# Mutating a minibinder against a bacterial DNA starvation/stationary phase protection protein

Target sequence: MTPNIGLRDAERQGVIAILNTLLADEYLLYTKTRNYHWNVTGLQFNDLHKFFEAQYEALDDIVDEVAERVRALGGRAAGTLEEFRKSARLGEEPGVVPAAREMLAGLLADHEALARTLRADVDTVSDKLRDVGTADFLTGLLEQHEKSAWMLRAFLG

Starting binder: ESAEERTRRTNALDERFLDALEEFLRREAGGKDEEAVSRLIAALREEFRGFQESRRERYEREEQ

A model of the two together, with the target as the first chain:
Amino acid sequence: MTPNIGLRDAERQGVIAILNTLLADEYLLYTKTRNYHWNVTGLQFNDLHKFFEAQYEALDDIVDEVAERVRALGGRAAGTLEEFRKSARLGEEPGVVPAAREMLAGLLADHEALARTLRADVDTVSDKLRDVGTADFLTGLLEQHEKSAWMLRAFLG
Amino acid sequence: ESAEERTRRTNALDERFLDALEEFLRREAGGKDEEAVSRLIAALREEFRGFQESRRERYEREEQ
């Protein structure tokens, strides 16, 4: 049943498309963080292992929230690895296990890229698509990625 | 899930992040520069409190 919540169909579908693309990026970042949790080595293993675990648990929550918002707008949440890989803007390096500092730097770059994307999407969703509720939701995600980036910068010194 | 429950859950995740970072920084310092590490951690925790309060308010607006 199509929601009747004060958005035109084109506006609602535009927001759904933005959220599904974001979902792919968030899922890719979640997967990368989990990969690093499994594969990190070195003298600081215990600290980074715990840090990456907390980080991907937060990303798992973000993934679920984004997908649920797609559903609340009457959309179908993208839900397969093929869909995520095709839509994601973030990159990955299959078969490569970087050193711990490279893991941290790569994750920092990804959180920063998501922050830039989210900043632009907040404007589009609010101004062009008139979904101020989703713009507020995206603002919360933007702030979360900014704090994650700051945490990663602190690890890197 | 209520706004209160979301707040507790997400704040707990933040605290796990900050705890892991603190353990890492203190181990890296090896007993040196402990006051500088403490000041950095206190600053980070204070910044997160502001973010956590903003997020709590957002969850409450969503519930209304």

Every structure and outcome here is a computational prediction, untested by experiment.

## 1. E23Y and E47W

In the starting design, our first baseline, binder E23 pairs with target K50 but sits near the like-charged D47. Binder E47 pairs with target K147 and rests against W150. Do E23Y and E47W together improve or spoil binding?

Prediction: They spoil it. The mutant cannot be placed reliably on the target. Losing the salt bridges may contribute, but neither mutation can be singled out.

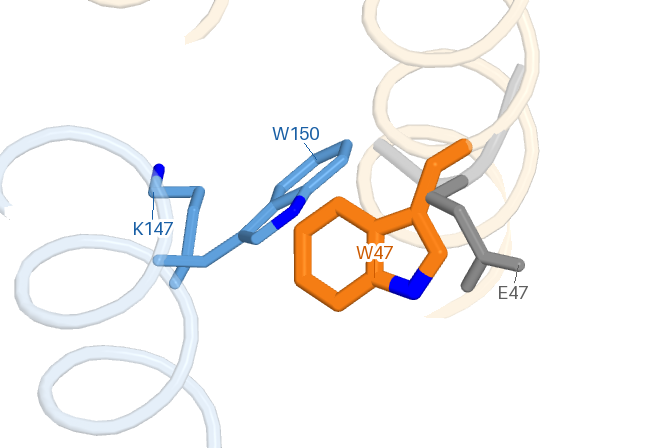
E47W near target K147 and W150, with the old side chain gray, the new one orange and target residues blue. In every panel, a dashed line is a polar contact in that particular model; only those that persist from model to model count as bonds in the text.

## 2. L44Y and F51N

On the binder's second helix, L44 touches target W150, while F51 lies against target E143, Q144 and K147. Does the L44Y/F51N mutant bind worse than the baseline?

Prediction: Yes, worse. No dependable bound arrangement emerges, perhaps because both hydrophobic contacts are disturbed.

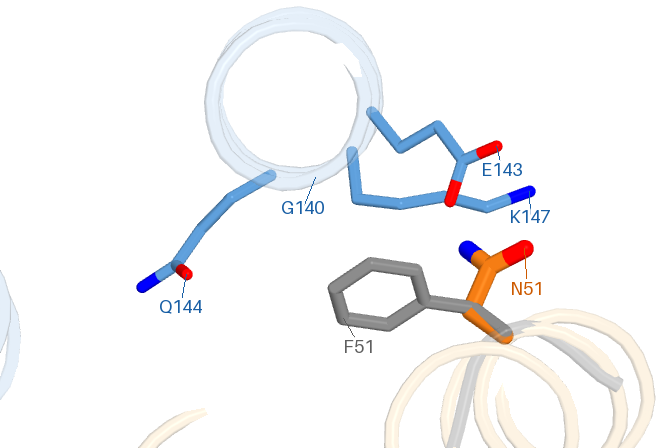
F51N, overlaid on the earlier design's pose, near target G140, E143, Q144 and K147.

## 3. L40R

Binder L40, also on the second helix, makes no consistent target contact. Is L40R worth it?

Prediction: Probably, yes. Binding is expected to improve, and L40R joins the baseline. The arginine only grazes target A154, while binder F48 gains contact with target W150. The benefit may be indirect.

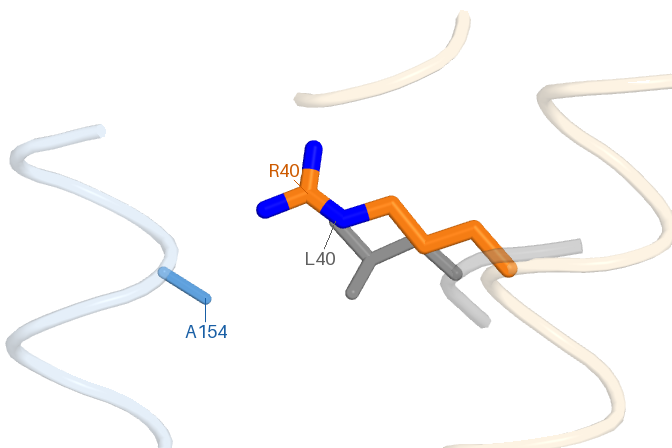
L40R near target A154.

## 4. F24D and R58Q

On the first helix, binder F24 nestles against target Q44, D47 and F155. On the second, binder R58 forms salt bridges with target D136 and E143. Is F24D/R58Q an upgrade or a downgrade?

Prediction: A large downgrade. The binder's placement becomes uncertain. Adding an acid and removing a positive charge, both beside target acids, plausibly compounds the loss of the ring.

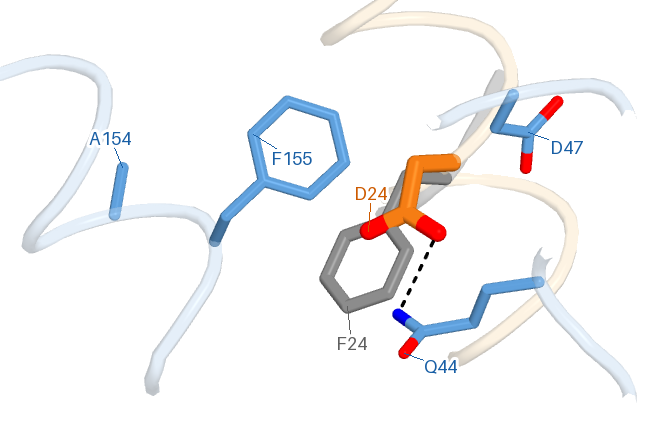
F24D near target Q44, D47, A154 and F155.

## 5. E47R

Binder E47 offers a negative charge to target K147 and touches W150. Does E47R improve binding, or is it a liability?

Prediction: It's a liability. Arginine keeps the W150 contact but loses the salt bridge, and its positive charge probably sits poorly beside the lysine.

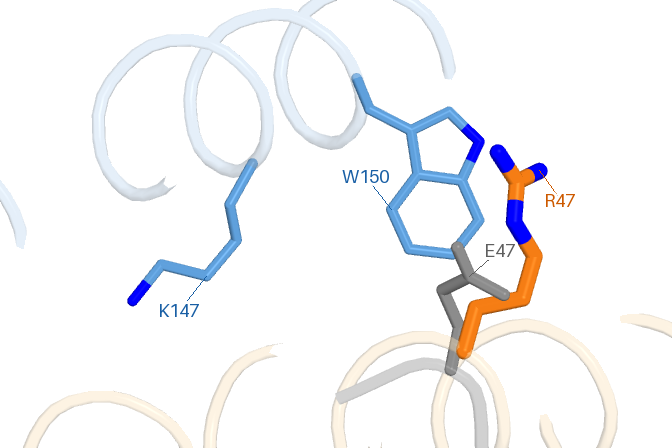
E47R near target K147 and W150.

## 6. L13Q and E23G

On the first helix, binder L13 leans on target E57 and A58, and binder E23 lies by target D47 and K50. Does L13Q with E23G tend to help or harm binding?

Prediction: It tends to harm it. Glutamine hydrogen-bonds to target D61, glycine hardly reaches D47, and binder R16 loses its packing against target A54. Lost nonpolar contact may matter, though the mutations' effects cannot be separated.

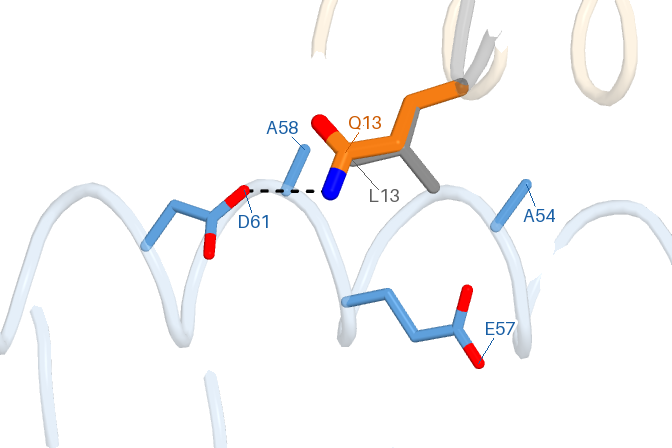
L13Q near target A54, E57, A58 and D61.

## 7. R61M

Near the end of the second helix, binder R61 forms a salt bridge with target D136. Is R61M worse at binding than the baseline?

Prediction: Yes, worse. Uncharged methionine finds no lasting contact, suggesting that the charge pair is useful.

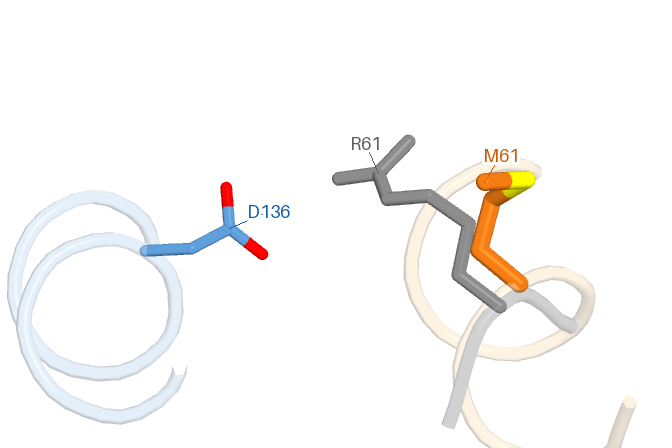
R61M near target D136.

## 8. F51M

The ring of binder F51 spans target E143, Q144 and K147. Is F51M worth making?

Prediction: Probably not; binding is expected to fall sharply. Of those partners, methionine retains only K147. Binder L21 gains contact with target M151, but binder F48 loses target W150. A flexible chain seems a poor substitute for a broad, flat ring here.

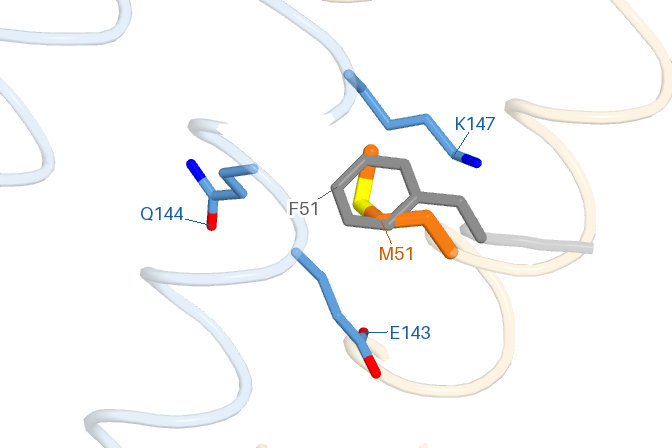
F51M near target E143, Q144 and K147.

## 9. L13V and F51K

Binder L13 meets target E57 and A58, and binder F51 covers target E143, Q144 and K147. For binding, is L13V/F51K a step up or down?

Prediction: A long step down. There is no trustworthy bound structure to inspect. Valine has less reach than leucine and lysine may repel target K147, so either could contribute.

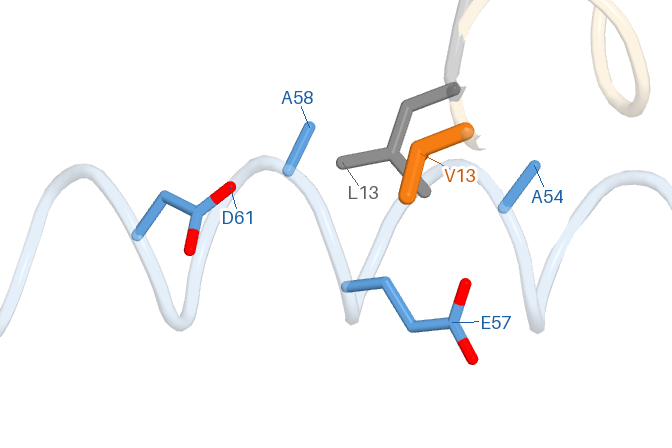
L13V near target A54, E57, A58 and D61.

## 10. A20Y

Binder A20, a small first-helix residue, sits against the target's own F51. Is A20Y an asset or a liability?

Prediction: A liability. Tyrosine reaches target K50, F51 and A54, but binder E23 loses its salt bridge to K50. The bulky ring may crowd its neighbours.

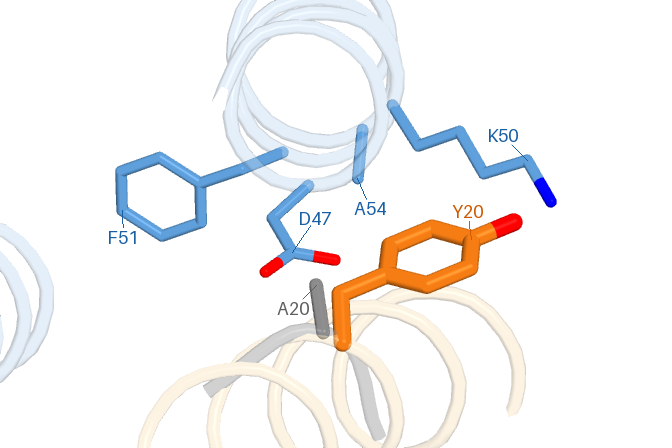
A20Y near target D47, K50, F51 and A54.

## 11. R58K

Binder R58 pairs with target D136 and E143, hydrogen-bonds to the D136 backbone and lies against G140. Does R58K improve or spoil binding?

Prediction: It spoils it. Lysine keeps the salt bridge and hydrogen bond to D136 but loses E143 and G140. Arginine's longer reach and forked tip appear to matter beyond charge alone.

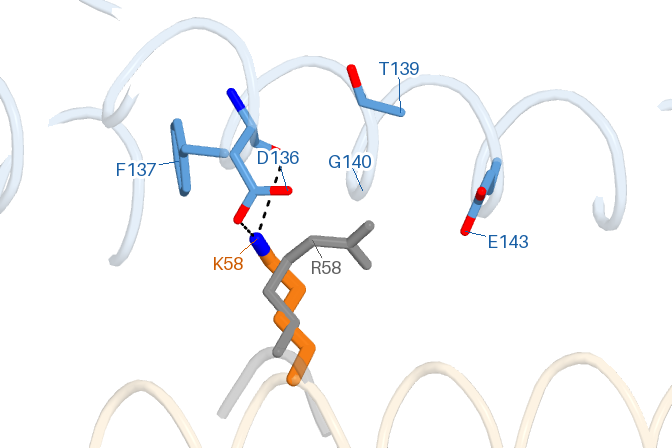
R58K near target D136, G140 and E143.

## 12. F17M and E23G

Midway along the first helix, binder F17 sits among target F51, A54, Q55, A58 and M151. Binder E23 still faces target D47 and K50. Does F17M/E23G bind worse than the baseline?

Prediction: No, far better, and both mutations carry forward. Methionine keeps the ring's partners except A58, glycine only skims D47, and binder L21 gains contact with target M151. A flexible side chain may fit better, and removing the glutamate may ease repulsion. Neither mutation is tested alone, and E23G also appears in the unfavorable mutant 6.

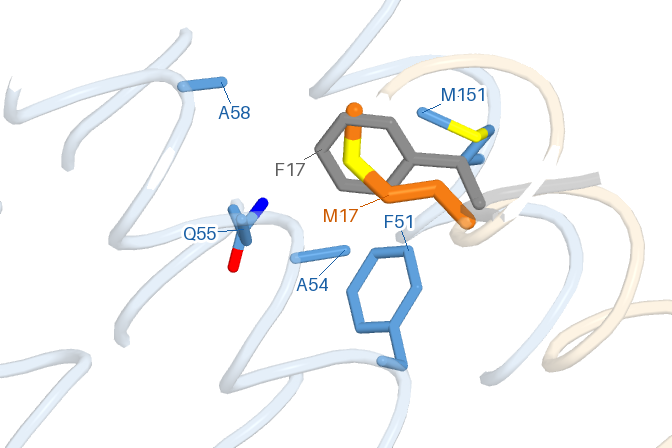
F17M near target F51, A54, Q55, A58 and M151.

## 13. R16K and L25G

On the first helix, binder R16 touches target A54 and pairs with E57, while binder L25 just brushes target A154. Are R16K and L25G worth it?

Prediction: Probably not; weaker binding is expected. Lysine scarcely reaches A54 or E57, and glycine makes no stable contact. The lost salt bridge or a helix loosened by glycine could be responsible.

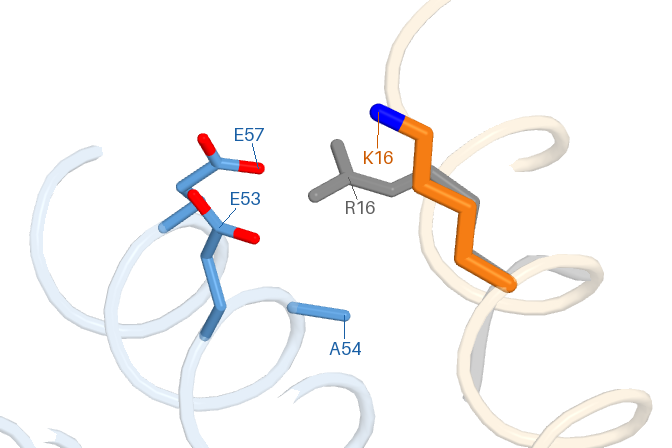
R16K near target E53, A54 and E57.

## 14. F24S and F51I

Binder F24 now contacts target Q44, D47, L48 and F155, and binder F51 meets target E143, Q144 and K147. Is F24S/F51I an upgrade or a downgrade?

Prediction: A downgrade. Serine hydrogen-bonds to Q44 but loses L48, and isoleucine keeps only K147. The smaller side chains probably cover the target less well.

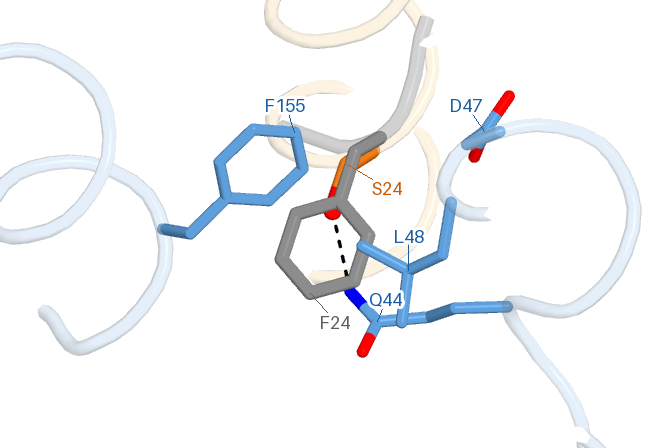
F24S near target Q44, D47, L48 and F155.

## 15. F24M

Binder F24 fills the space by target Q44, D47, L48 and F155. Does F24M improve binding, or is it a liability?

Prediction: It's a liability. Methionine loses Q44 while keeping the others, suggesting that the ring's shape matters as well as its hydrophobicity.

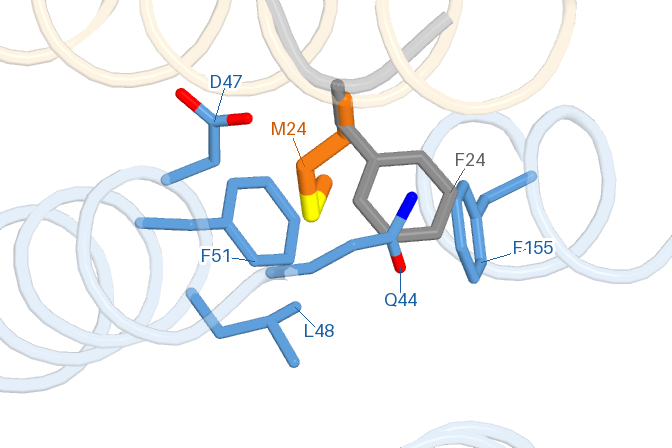
F24M near target Q44, D47, L48, F51 and F155.

## 16. F48L

On the second helix, binder F48 presses against target K147 and M151. Does F48L tend to help or harm binding?

Prediction: It tends to help, and F48L enters the baseline. Leucine keeps those contacts and adds target W150. Binder D14 gains a salt bridge to K147 as binder E47 loses its own. Binder R40 hydrogen-bonds to the backbone of target A154, though binder L21 loses M151. The smaller side chain may let the helices settle more favorably.

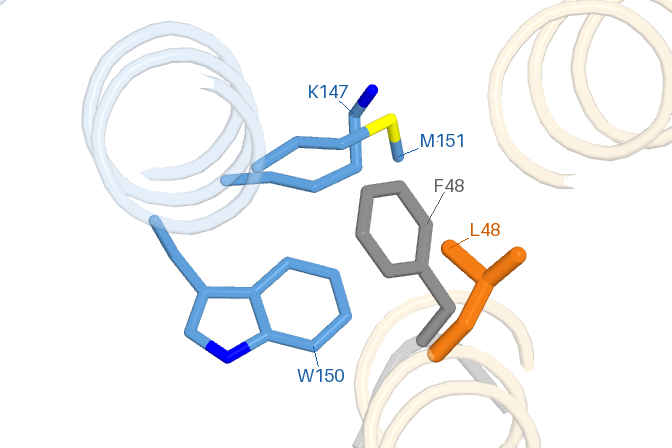
F48L near target K147, W150 and M151.

## 17. R27Y

Late in the first helix, binder R27 forms a salt bridge with target D47. Is R27Y worse at binding than the baseline?

Prediction: No, they're comparable, and R27 stays. Tyrosine lies against target L43 and Q44, while binder A20 and F24 lose packing against target K50 and D47, respectively. The new contacts may offset these losses and the missing salt bridge.

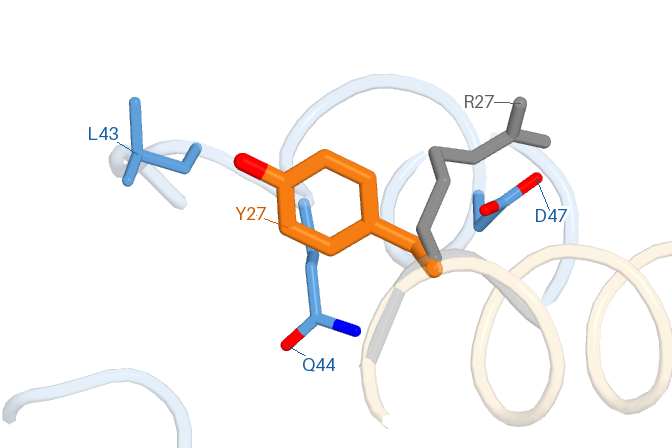
R27Y near target L43, Q44 and D47.

## 18. F51W

In this baseline, binder F51 rests only against target K147. Is F51W worth it?

Prediction: Not for binding; little change is expected, so phenylalanine stays. Tryptophan spreads across target E143, E146, K147 and W150. An aromatic ring seems sufficient, with no evident reward for extra size.

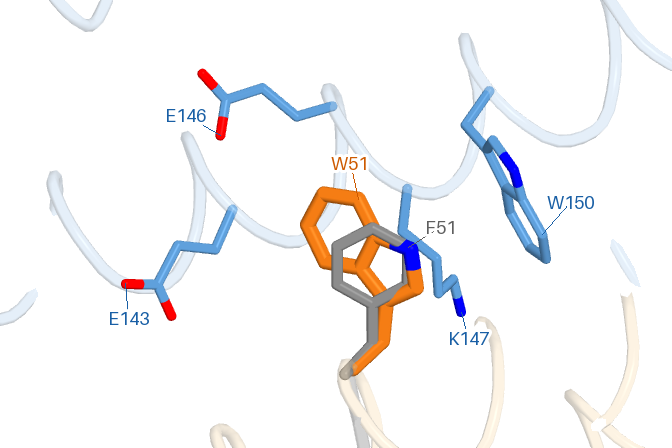
F51W near target E143, E146, K147 and W150.

## 19. R40H

Binder R40 hydrogen-bonds to the backbone of target A154. Is R40H an upgrade or a downgrade?

Prediction: Neither; it's a sideways move, and R40 stays. Histidine makes no persistent target contact, so the hydrogen bond appears dispensable. Direct contacts do not explain this position's preferences.

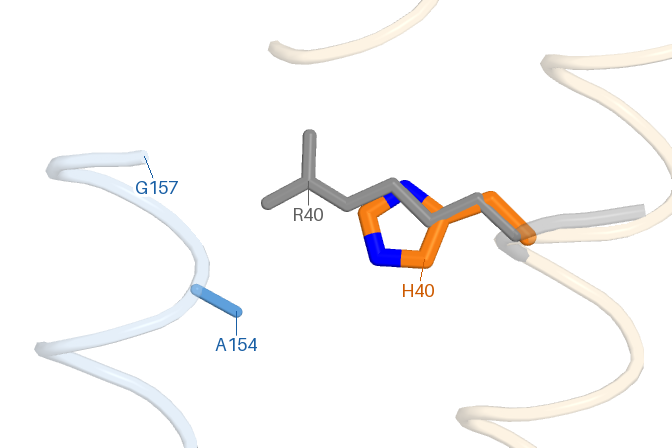
R40H near target A154 and G157.

## What this target wants from a binder

The best design overall is mutant 16, carrying F17M, E23G, L40R and F48L. It is predicted to bind far better than the start, with a confidently modelled interface.

Final binder: ESAEERTRRTNALDERMLDALEGFLRREAGGKDEEAVSRRIAALREELRGFQESRRERYEREEQ

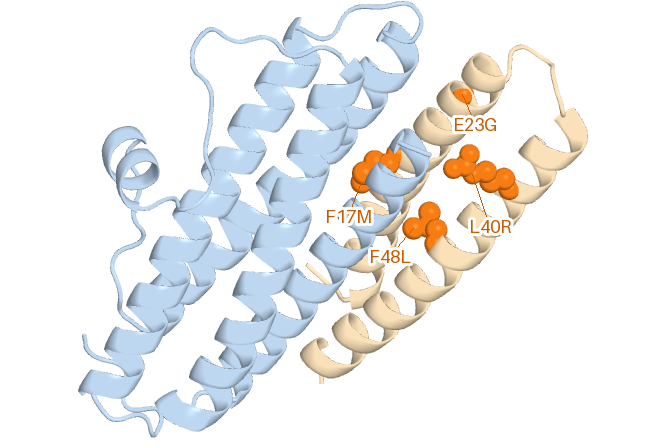
The whole final complex, with the target pale blue, the binder pale orange and side chains that differ from the start as orange spheres.

The predictions favor a hydrophobic centre of modestly sized side chains. Binder L13, M17 and A20 cover the target helix from F51 to A58, while binder L18, L21, L44 and L48 cover target W150, M151, A154 and F155. Leucine is preferred to phenylalanine at binder position 48, and alanine to tyrosine at 20. Methionine at 17 is favored in combination with glycine at 23.

Aromatic rings are favored on either side of that centre: phenylalanine at binder position 24, and phenylalanine or tryptophan at 51. Around the rim, binder arginines meet target acids, with the clearest support for R58 and R61 beside target D136. Binder positions 27 and 40 are more forgiving, accepting tyrosine and histidine, respectively.

The predictions argue against removing the binder's rings at 24 and 51, adding a bulky ring at 20, shortening R58, neutralizing R61, or placing a positive charge at 47 beside target K147.